The target is ketosteroid isomerase from Myxococcia.

Target sequence: MISQNAERGRRVGDRVCSGALLQALSLEESPMSIDLVLNSPETPARTASIRSMQLSMAGDAEGWLDLFAENAVVQDPYGPSPMDPEGKGQVGKAAIEKFCAAYIRPDTIRFEIRQTLNGNGACVNVGTIYAKRPDGTVAWNEVINIYEVDEAGKITLLRSYWDFEANQKSMF

Starting minibinder sequence: MREVDLSGMPGVSPERESDNLFAYFVGDQLVAFVERVNEKYLKVSVYEEDDDGEAGFFYPEVVESYEEAREIIRKMKAKA

The predicted pose of the binder on its target:
């Protein structure tokens, strides 16, 4: 379906109206939104988390990796999963580099963050992640991600809570 | 990128999806994608359906060589 307003304007033939809701949500065109930053100041952890999500969406693997301390840990998702059967996380930059090669790809991921909360040097974000699968379909999940940084502002912990199976079954 | 060497794996066929992405099939069954991520890494995404057959799962593994990717495909053929 190309358009619901077929008799109106030059946009009638635009793909926006045919499967268009999914294409209007294209990972290529949607910037991250942080509309619910409530009652707390900017902090190094919040800054790092925003930068991390921006670089992830841009597919800037080298920039993303540079955000991490040498001894950083990525737990995404936290706990045992098909991507991390032992649940130890990606410990250190060498492991995080391989994680990055698997997941920080151009036009692959988008975040829609609804809340960001600071406390004791950490930042917690709540929102939705959309990810394009190798077959081109889009999966999604609700997520809580947590960032901690060192004194230089480098990420020492990225921990995300989400359900792998729910993501794989979400479709579209 | 090139195809993974499928010598000794009759019934396995490749399908190029783009310059840096191939799909691999056993008969008509998709078993994996192999993607060239950069000069160092290949990403092998193994396809498996859930027990109900209602959804497919992709399990990525990052390897550095076509021979490693070949071994993953060989394992998938053995299951098929």
């Amino acid at each position: 379906m190309i358009s619901q307003n077929a008799e109106r304007g030059r946009r009638v033939g635009d793909r926006v109206c045919s499967g268009a809701l999914l294409q209007a949500l294209s990972l290529e065109e949607s910037p991250m939104s942080i509309d619910l930053v409530l009652n707390s100041p900017e902090t190094p952890a919040r800054t790092a988390s925003i930068r991390s999500m921006q670089l992830s969406m841009a597919g800037d693997a080298e920039g993303w990796l540079d955000l991490f301390a040498e001894n950083a840990v990525v737990q995404d998702p936290y706990g045992p999963s098909p991507m991390d059967p032992e649940g130890k996380g990606q410990v250190g930059k060498a492991a995080i580099e391989k994680f990055c090669a698997a997941y920080i790809r151009p036009d692959t991921i988008r975040f829609e963050i609804r809340q960001t909360l600071n406390g004791n040097g950490a930042c917690v974000n709540v929102g939705t992640i959309y990810a394009k699968r190798p077959d081109g379909t889009v999966a999604w999940n609700e997520v809580i991600n947590i960032y901690e940084v060192d004194e230089a502002g480098k990420i020492t912990l990225l921990r995300s809570y989400w359900d792998f199976e729910a993501n794989q079954k979400s479709m579209f | 990128m090139r195809e993974v060497d499928l010598s000794g794996m009759p019934g396995v066929s490749p399908e190029r999806e783009s310059d840096n992405l191939f799909a691999y099939f056993v008969g008509d069954q998709l078993v994996a994608f192999v993607e060239r991520v950069n000069e160092k890494y290949l990403k092998v995404s193994v396809y498996e359906e859930d027990d109900d057959g209602e959804a497919g799962f992709f399990y990525p593994e990052v390897v550095e060589s076509y021979e490693e990717a070949r071994e993953i495909i060989r394992k998938m053929k053995a299951k098929a």

Nothing here is measured: the structures and outcomes are all computed predictions.

What does V37E/F58W do in the binder's third and fifth strands?

Result: A large predicted loss against the starting design, which stays. The binder's Val37 originally rests on target Ala101 and Arg105, and its Phe58 on target Arg133, Pro134 and Asp135. The variant cannot be placed reliably. Burying a charge or fitting a larger ring could be responsible, but this step cannot separate them.

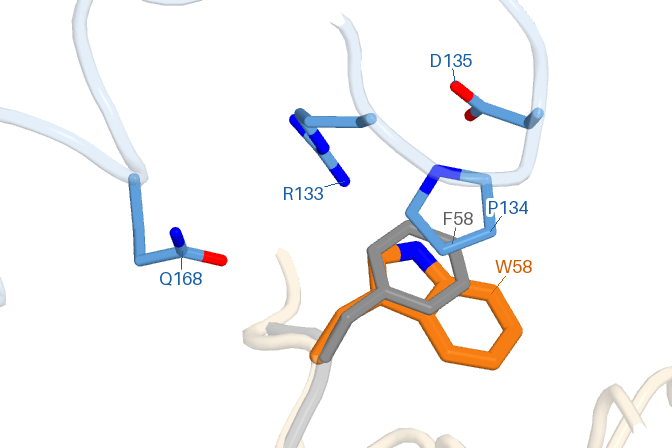
F58W overlaid on the earlier pose near target Arg133, Pro134 and Asp135, with the old side chain gray, the new one orange and target residues blue. Here and below, any dashes link polar atoms that lie close in one sampled model; the discussion ignores those that don't recur across predictions.

How does G56Y, in the fifth strand, fare?

Result: It brings a predicted gain and becomes the best design so far. The binder's Gly56 makes a backbone hydrogen bond to target Arg133, whereas Tyr56, in a shifted pose, lies against target Val16 and Cys17. Binder Phe25 also reaches target Arg15. The added packing plausibly outweighs the lost bond.

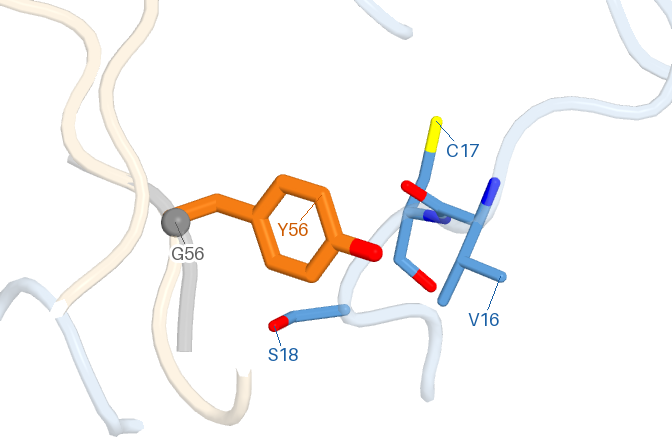
G56Y near target Val16, Cys17 and Ser18, with the old binder overlaid on the new pose.

What follows from F25D in the second strand?

Result: The predicted loss is large. The binder's Phe25 ring covers target Val12 and Arg15, while aspartate finds no lasting partner, probably because it lacks the ring's nonpolar surface. The binder moves, and its fifth strand trades several contacts, losing those of Phe57 with target Phe164 and Phe58 with target Pro134.

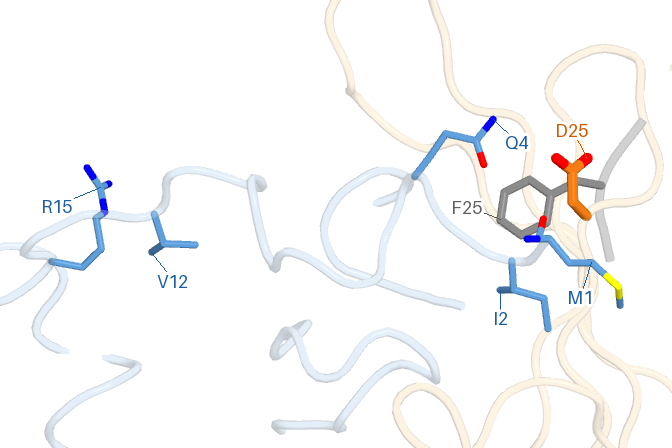
F25D with target Val12 and Arg15.

Does E15S, in the first strand, make a difference?

Result: The prediction is essentially unchanged, and the mutation is not kept. Binder Glu15 only grazes target Arg11, Val12 and Arg15, and serine holds no contact. Although the pose shifts, the glutamate seems to contribute little.

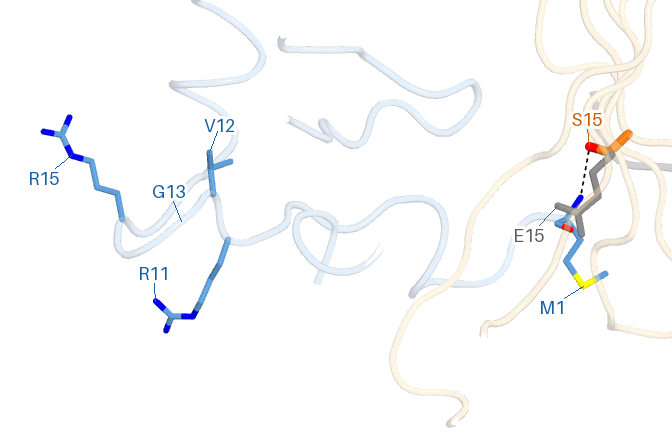
E15S with target Arg11, Val12 and Arg15.

What about L30H in the third strand?

Result: This step gives a predicted loss. Binder Leu30 sits against target Val12, a pairing of hydrophobic side chains, whereas the more polar histidine merely brushes target Arg8. The accompanying shift also takes binder Phe25 off target Arg15.

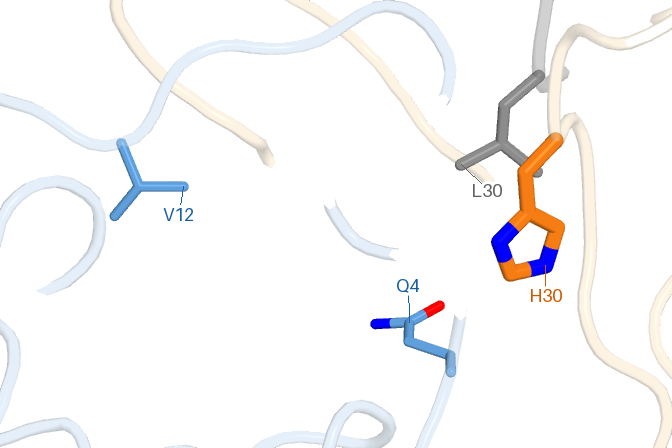
L30H with target Gln4 and Val12.

How does the fifth strand take V62E?

Result: A large loss is predicted, with no dependable pose. Binder Val62 nestles against Ala101 and Ala102 on a target helix. Their methyl groups suit valine and would offer nothing to compensate a glutamate for shedding water.

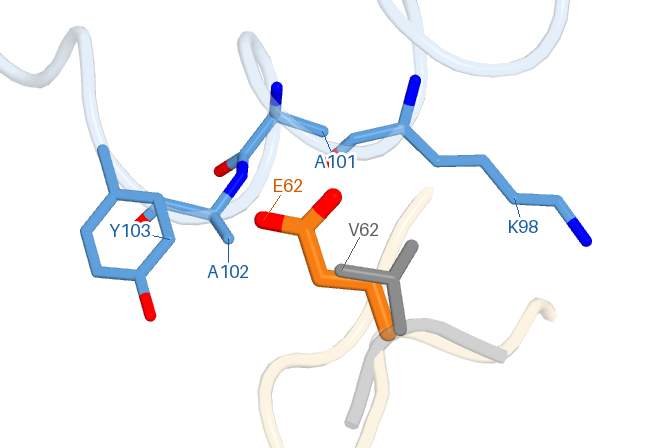
V62E overlaid on the earlier pose near target Lys98, Ala101, Ala102 and Tyr103.

What happens with L30E/Y59L, spanning the third and fifth strands?

Result: The pair produces a predicted loss. Binder residue 30 leaves target Val12 and only skims target Asp135. Binder Leu59 keeps the tyrosine's contact with target Pro82 and adds Met83. In the altered pose, binder Val37 parts from target Arg105, while binder Lys43 approaches that like charge. Neither mutation can be blamed alone.

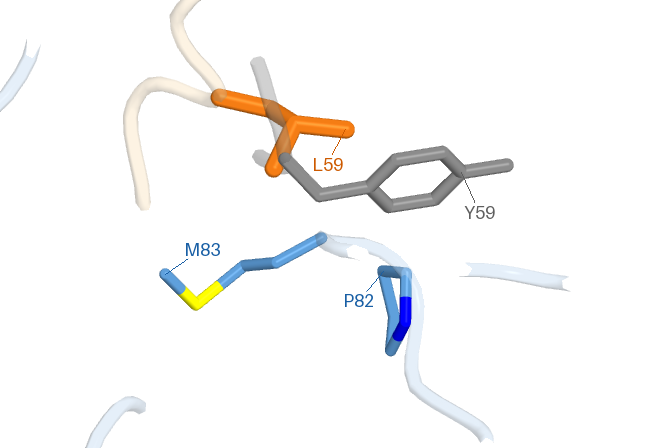
Y59L with target Pro82 and Met83.

What is the effect of E35Q, which removes a charge from the third strand?

Result: A large predicted loss. Binder Glu35 forms a salt bridge with target Arg105, and the glutamine variant has no convincing placement. Since the two side chains are nearly the same size, the charge is probably what matters.

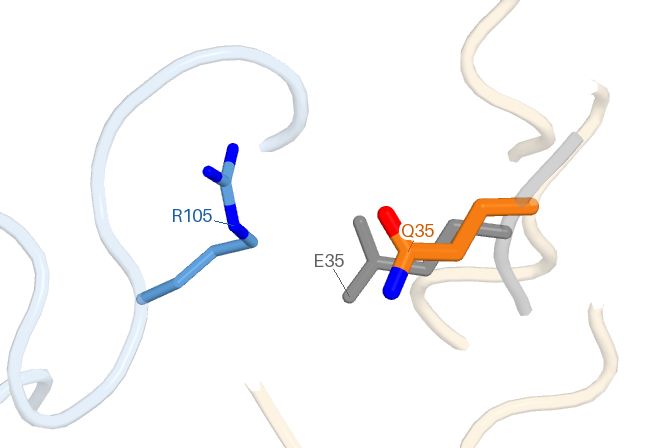
E35Q with target Arg105.

How does F25E compare with the best design so far?

Result: It shows a large predicted loss, and its pose is uncertain. Glutamate reaches farther than aspartate, yet neither substitutes for the binder's ring on target Val12 and Arg15. Nonpolar packing appears more useful here than an opposite charge near the arginine.

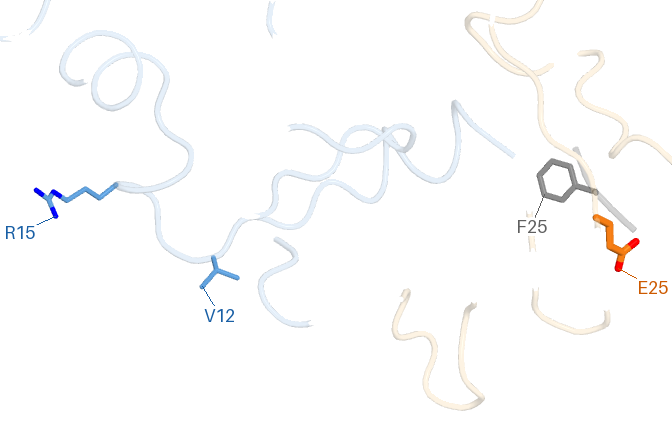
F25E with target Val12 and Arg15.

What does L30D do in the third strand?

Result: The outcome is a predicted loss. Binder Asp30 gives up leucine's contact with target Val12, and binder Phe57 slips off target Phe164. All the polar replacements tried at position 30 lose Val12, suggesting a preference for a hydrophobic side chain.

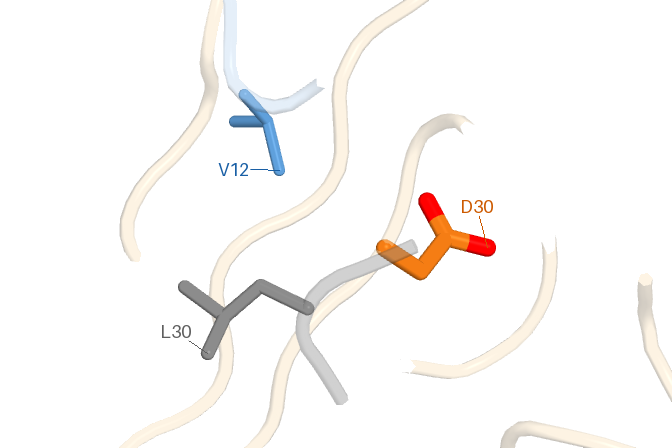
L30D with target Val12.

Where does A23I, in the second strand, lead?

Result: To a large predicted loss, without a trustworthy pose. Binder Ala23 makes only glancing contact with target Val12, too little to explain the result. A bulky, branched isoleucine may crowd the interface or the binder's own fold.

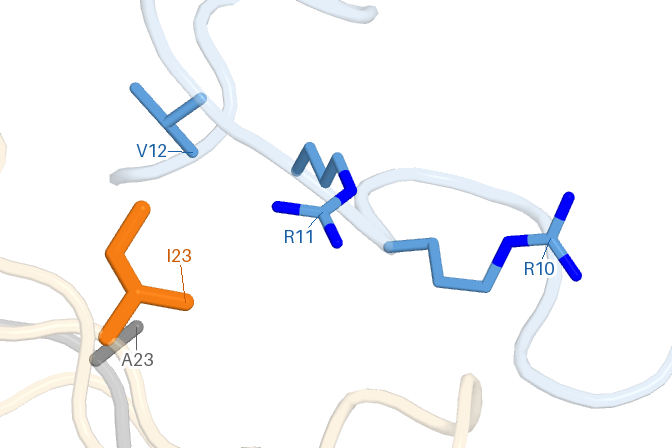
A23I with target Arg10, Arg11 and Val12.

What comes of D28Q in a binder loop?

Result: A loss is predicted. Binder Asp28 holds target Arg15 through a salt bridge and a backbone hydrogen bond. With neutral glutamine, the pose moves and both disappear, so the charge probably helps position this loop.

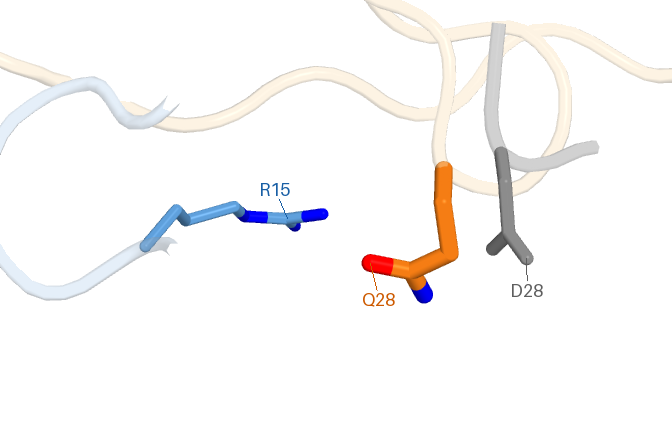
D28Q with target Arg15.

How does P60D affect the fifth strand?

Result: It yields a predicted gain and joins G56Y in the best design so far. Binder Pro60 leans on target Ala102 and Tyr103. Aspartate stays against Tyr103 and adds a hydrogen bond to it.

As the pose changes, binder Leu21 meets target Pro134 and binder Tyr47 hydrogen-bonds to target Asp135. These additions apparently outweigh the costs: binder Phe25 loses its packing with target Arg15, binder Phe57 its packing with target Phe164 and Gln168, and binder Lys43 nears the positive charge of target Arg105.

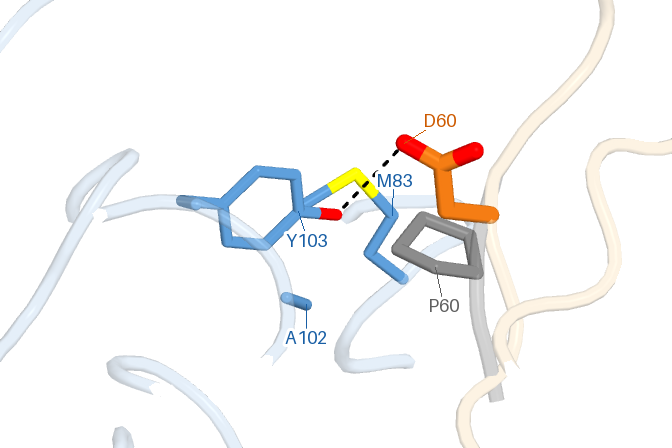
P60D with target Met83, Ala102 and Tyr103.

What about P14V/F58A, in the first and fifth strands?

Result: A predicted gain, so both mutations are carried forward. Binder residue 14 has no persistent target contact before or after. Binder Phe58 touches target Pro82 and makes a backbone hydrogen bond to target Gln168, while alanine only brushes these and Phe164. The binder resettles with its Asp60 against target Met83. A smaller residue 58 may permit that movement, but the step isolates neither mutation.

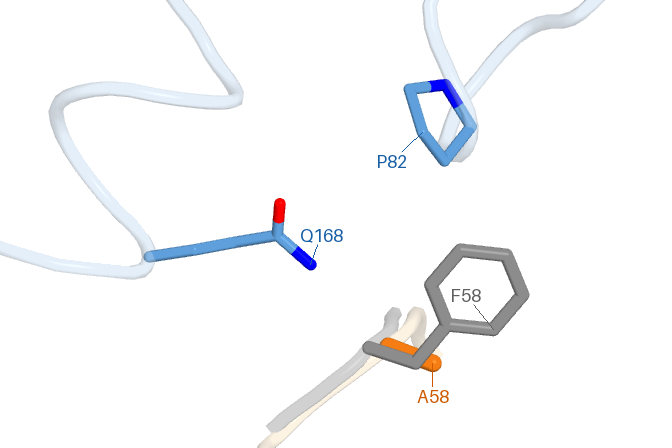
F58A with target Pro82 and Gln168.

How do the neighboring fifth-strand mutations F57Q/A58M fare?

Result: Together they give a predicted loss. Binder Phe57 lies against target Arg133 and Phe164, with a backbone hydrogen bond to target Gln168. Glutamine retains only Arg133, binder Met58 takes over the bond, and binder Asp60 leaves target Met83. Losing the aromatic pairing may matter, as may the added bulk at 58.

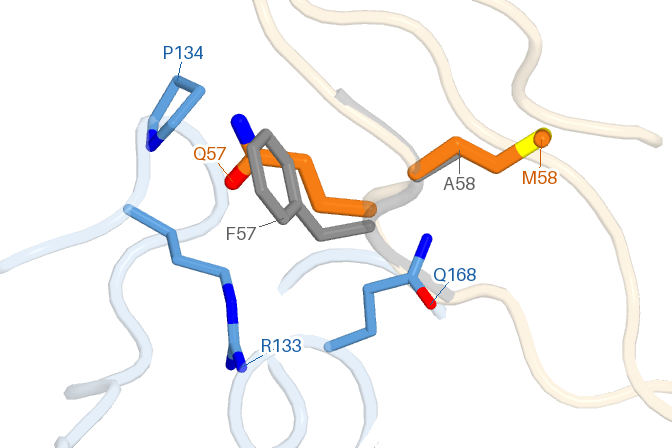
F57Q/A58M near target Arg133, Pro134 and Gln168, with the old binder overlaid on the new pose.

What happens when D60E lengthens the side chain by one carbon?

Result: The change is a predicted loss. Like aspartate, binder Glu60 touches target Met83 and Tyr103 and hydrogen-bonds to the latter, so the contacts do not explain the difference. The pose does shift, perhaps to accommodate the extra length.

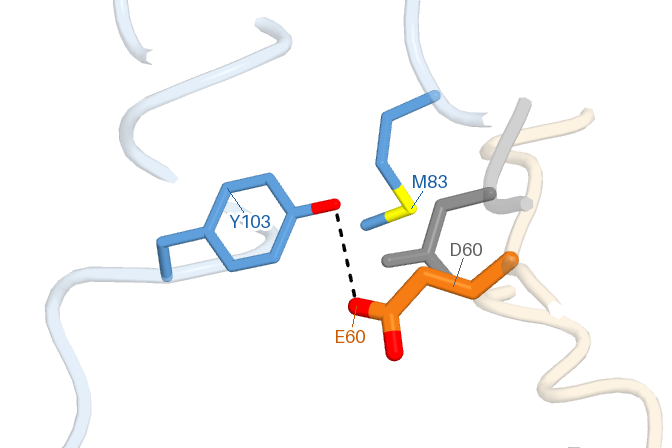
D60E with target Met83 and Tyr103.

And D60Q, at the same position?

Result: Here the predicted loss is large. Binder Gln60 keeps a hydrogen bond to target Tyr103 and bonds backbone to backbone with target Pro82. However, it no longer packs against target Met83 or Tyr103, and binder Leu21 loses target Pro134. The series suggests that short length and negative charge both help.

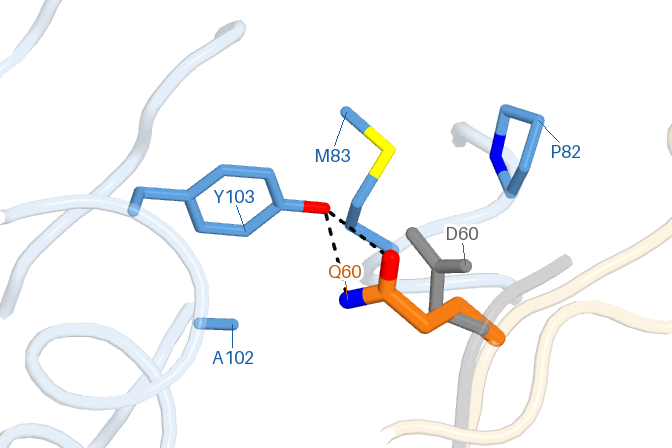
D60Q near target Pro82, Met83 and Tyr103, with the old binder overlaid on the new pose.

What does V62Y do farther along the fifth strand?

Result: It causes a large predicted loss. Binder Val62 now rests against target Lys98, whereas tyrosine finds no stable contact, and the shift separates binder Asp60 from target Met83. Taken with V62E, this points to a site suited to a compact, nonpolar residue.

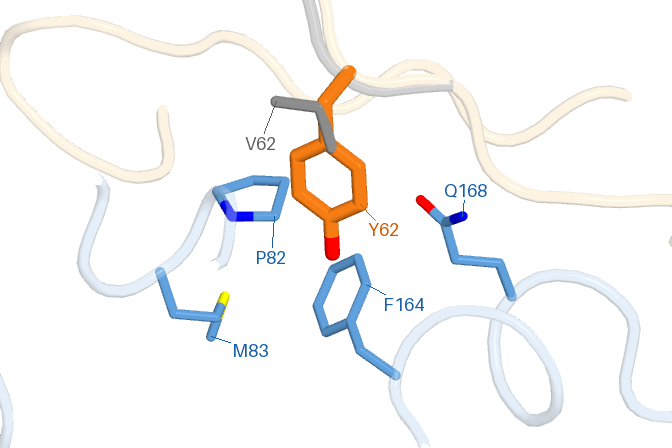
V62Y with target Pro82, Met83, Phe164 and Gln168, the old binder overlaid on the new pose.

The best design overall carries P14V/G56Y/F58A/P60D, a large predicted gain over the start, with a confidently modelled interface.

Final sequence: MREVDLSGMPGVSVERESDNLFAYFVGDQLVAFVERVNEKYLKVSVYEEDDDGEAYFAYDEVVESYEEAREIIRKMKAKA

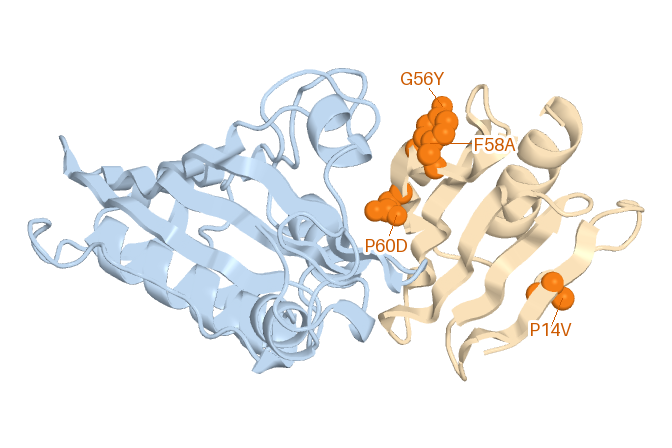
The final complex, with the target pale blue, the binder pale orange and side chains that differ from the start as orange spheres.

What does this target want from a binder?

The predictions favor a sheet combining nonpolar packing with well-placed acids. Against the target helix bearing Lys98, Ala101 and Ala102, the binder presents compact Val37 and Val62, supported by Tyr41 and Lys43. Its Glu35 supplies a negative charge for target Arg105, and its short Asp60 hydrogen-bonds to target Tyr103. Binder Leu21, Phe33 and Tyr47 cover the target loop at Pro134 and Asp135, while the aromatic binder residues Phe57 and Tyr59 meet target Phe164 and Pro82, respectively.

The predictions also favor the binder's Tyr56, small Ala23, hydrophobic Phe25 and Leu30, and acidic Asp28, although that evidence comes from an earlier pose and these are not among the final contacts. A small residue at 58 may help, but it never changes alone. The mutations to avoid, by these predictions, put polar residues at binder positions 25 or 30, remove the charge at 28, 35 or 60, lengthen Asp60, enlarge Ala23, or bring charge or bulk to 62.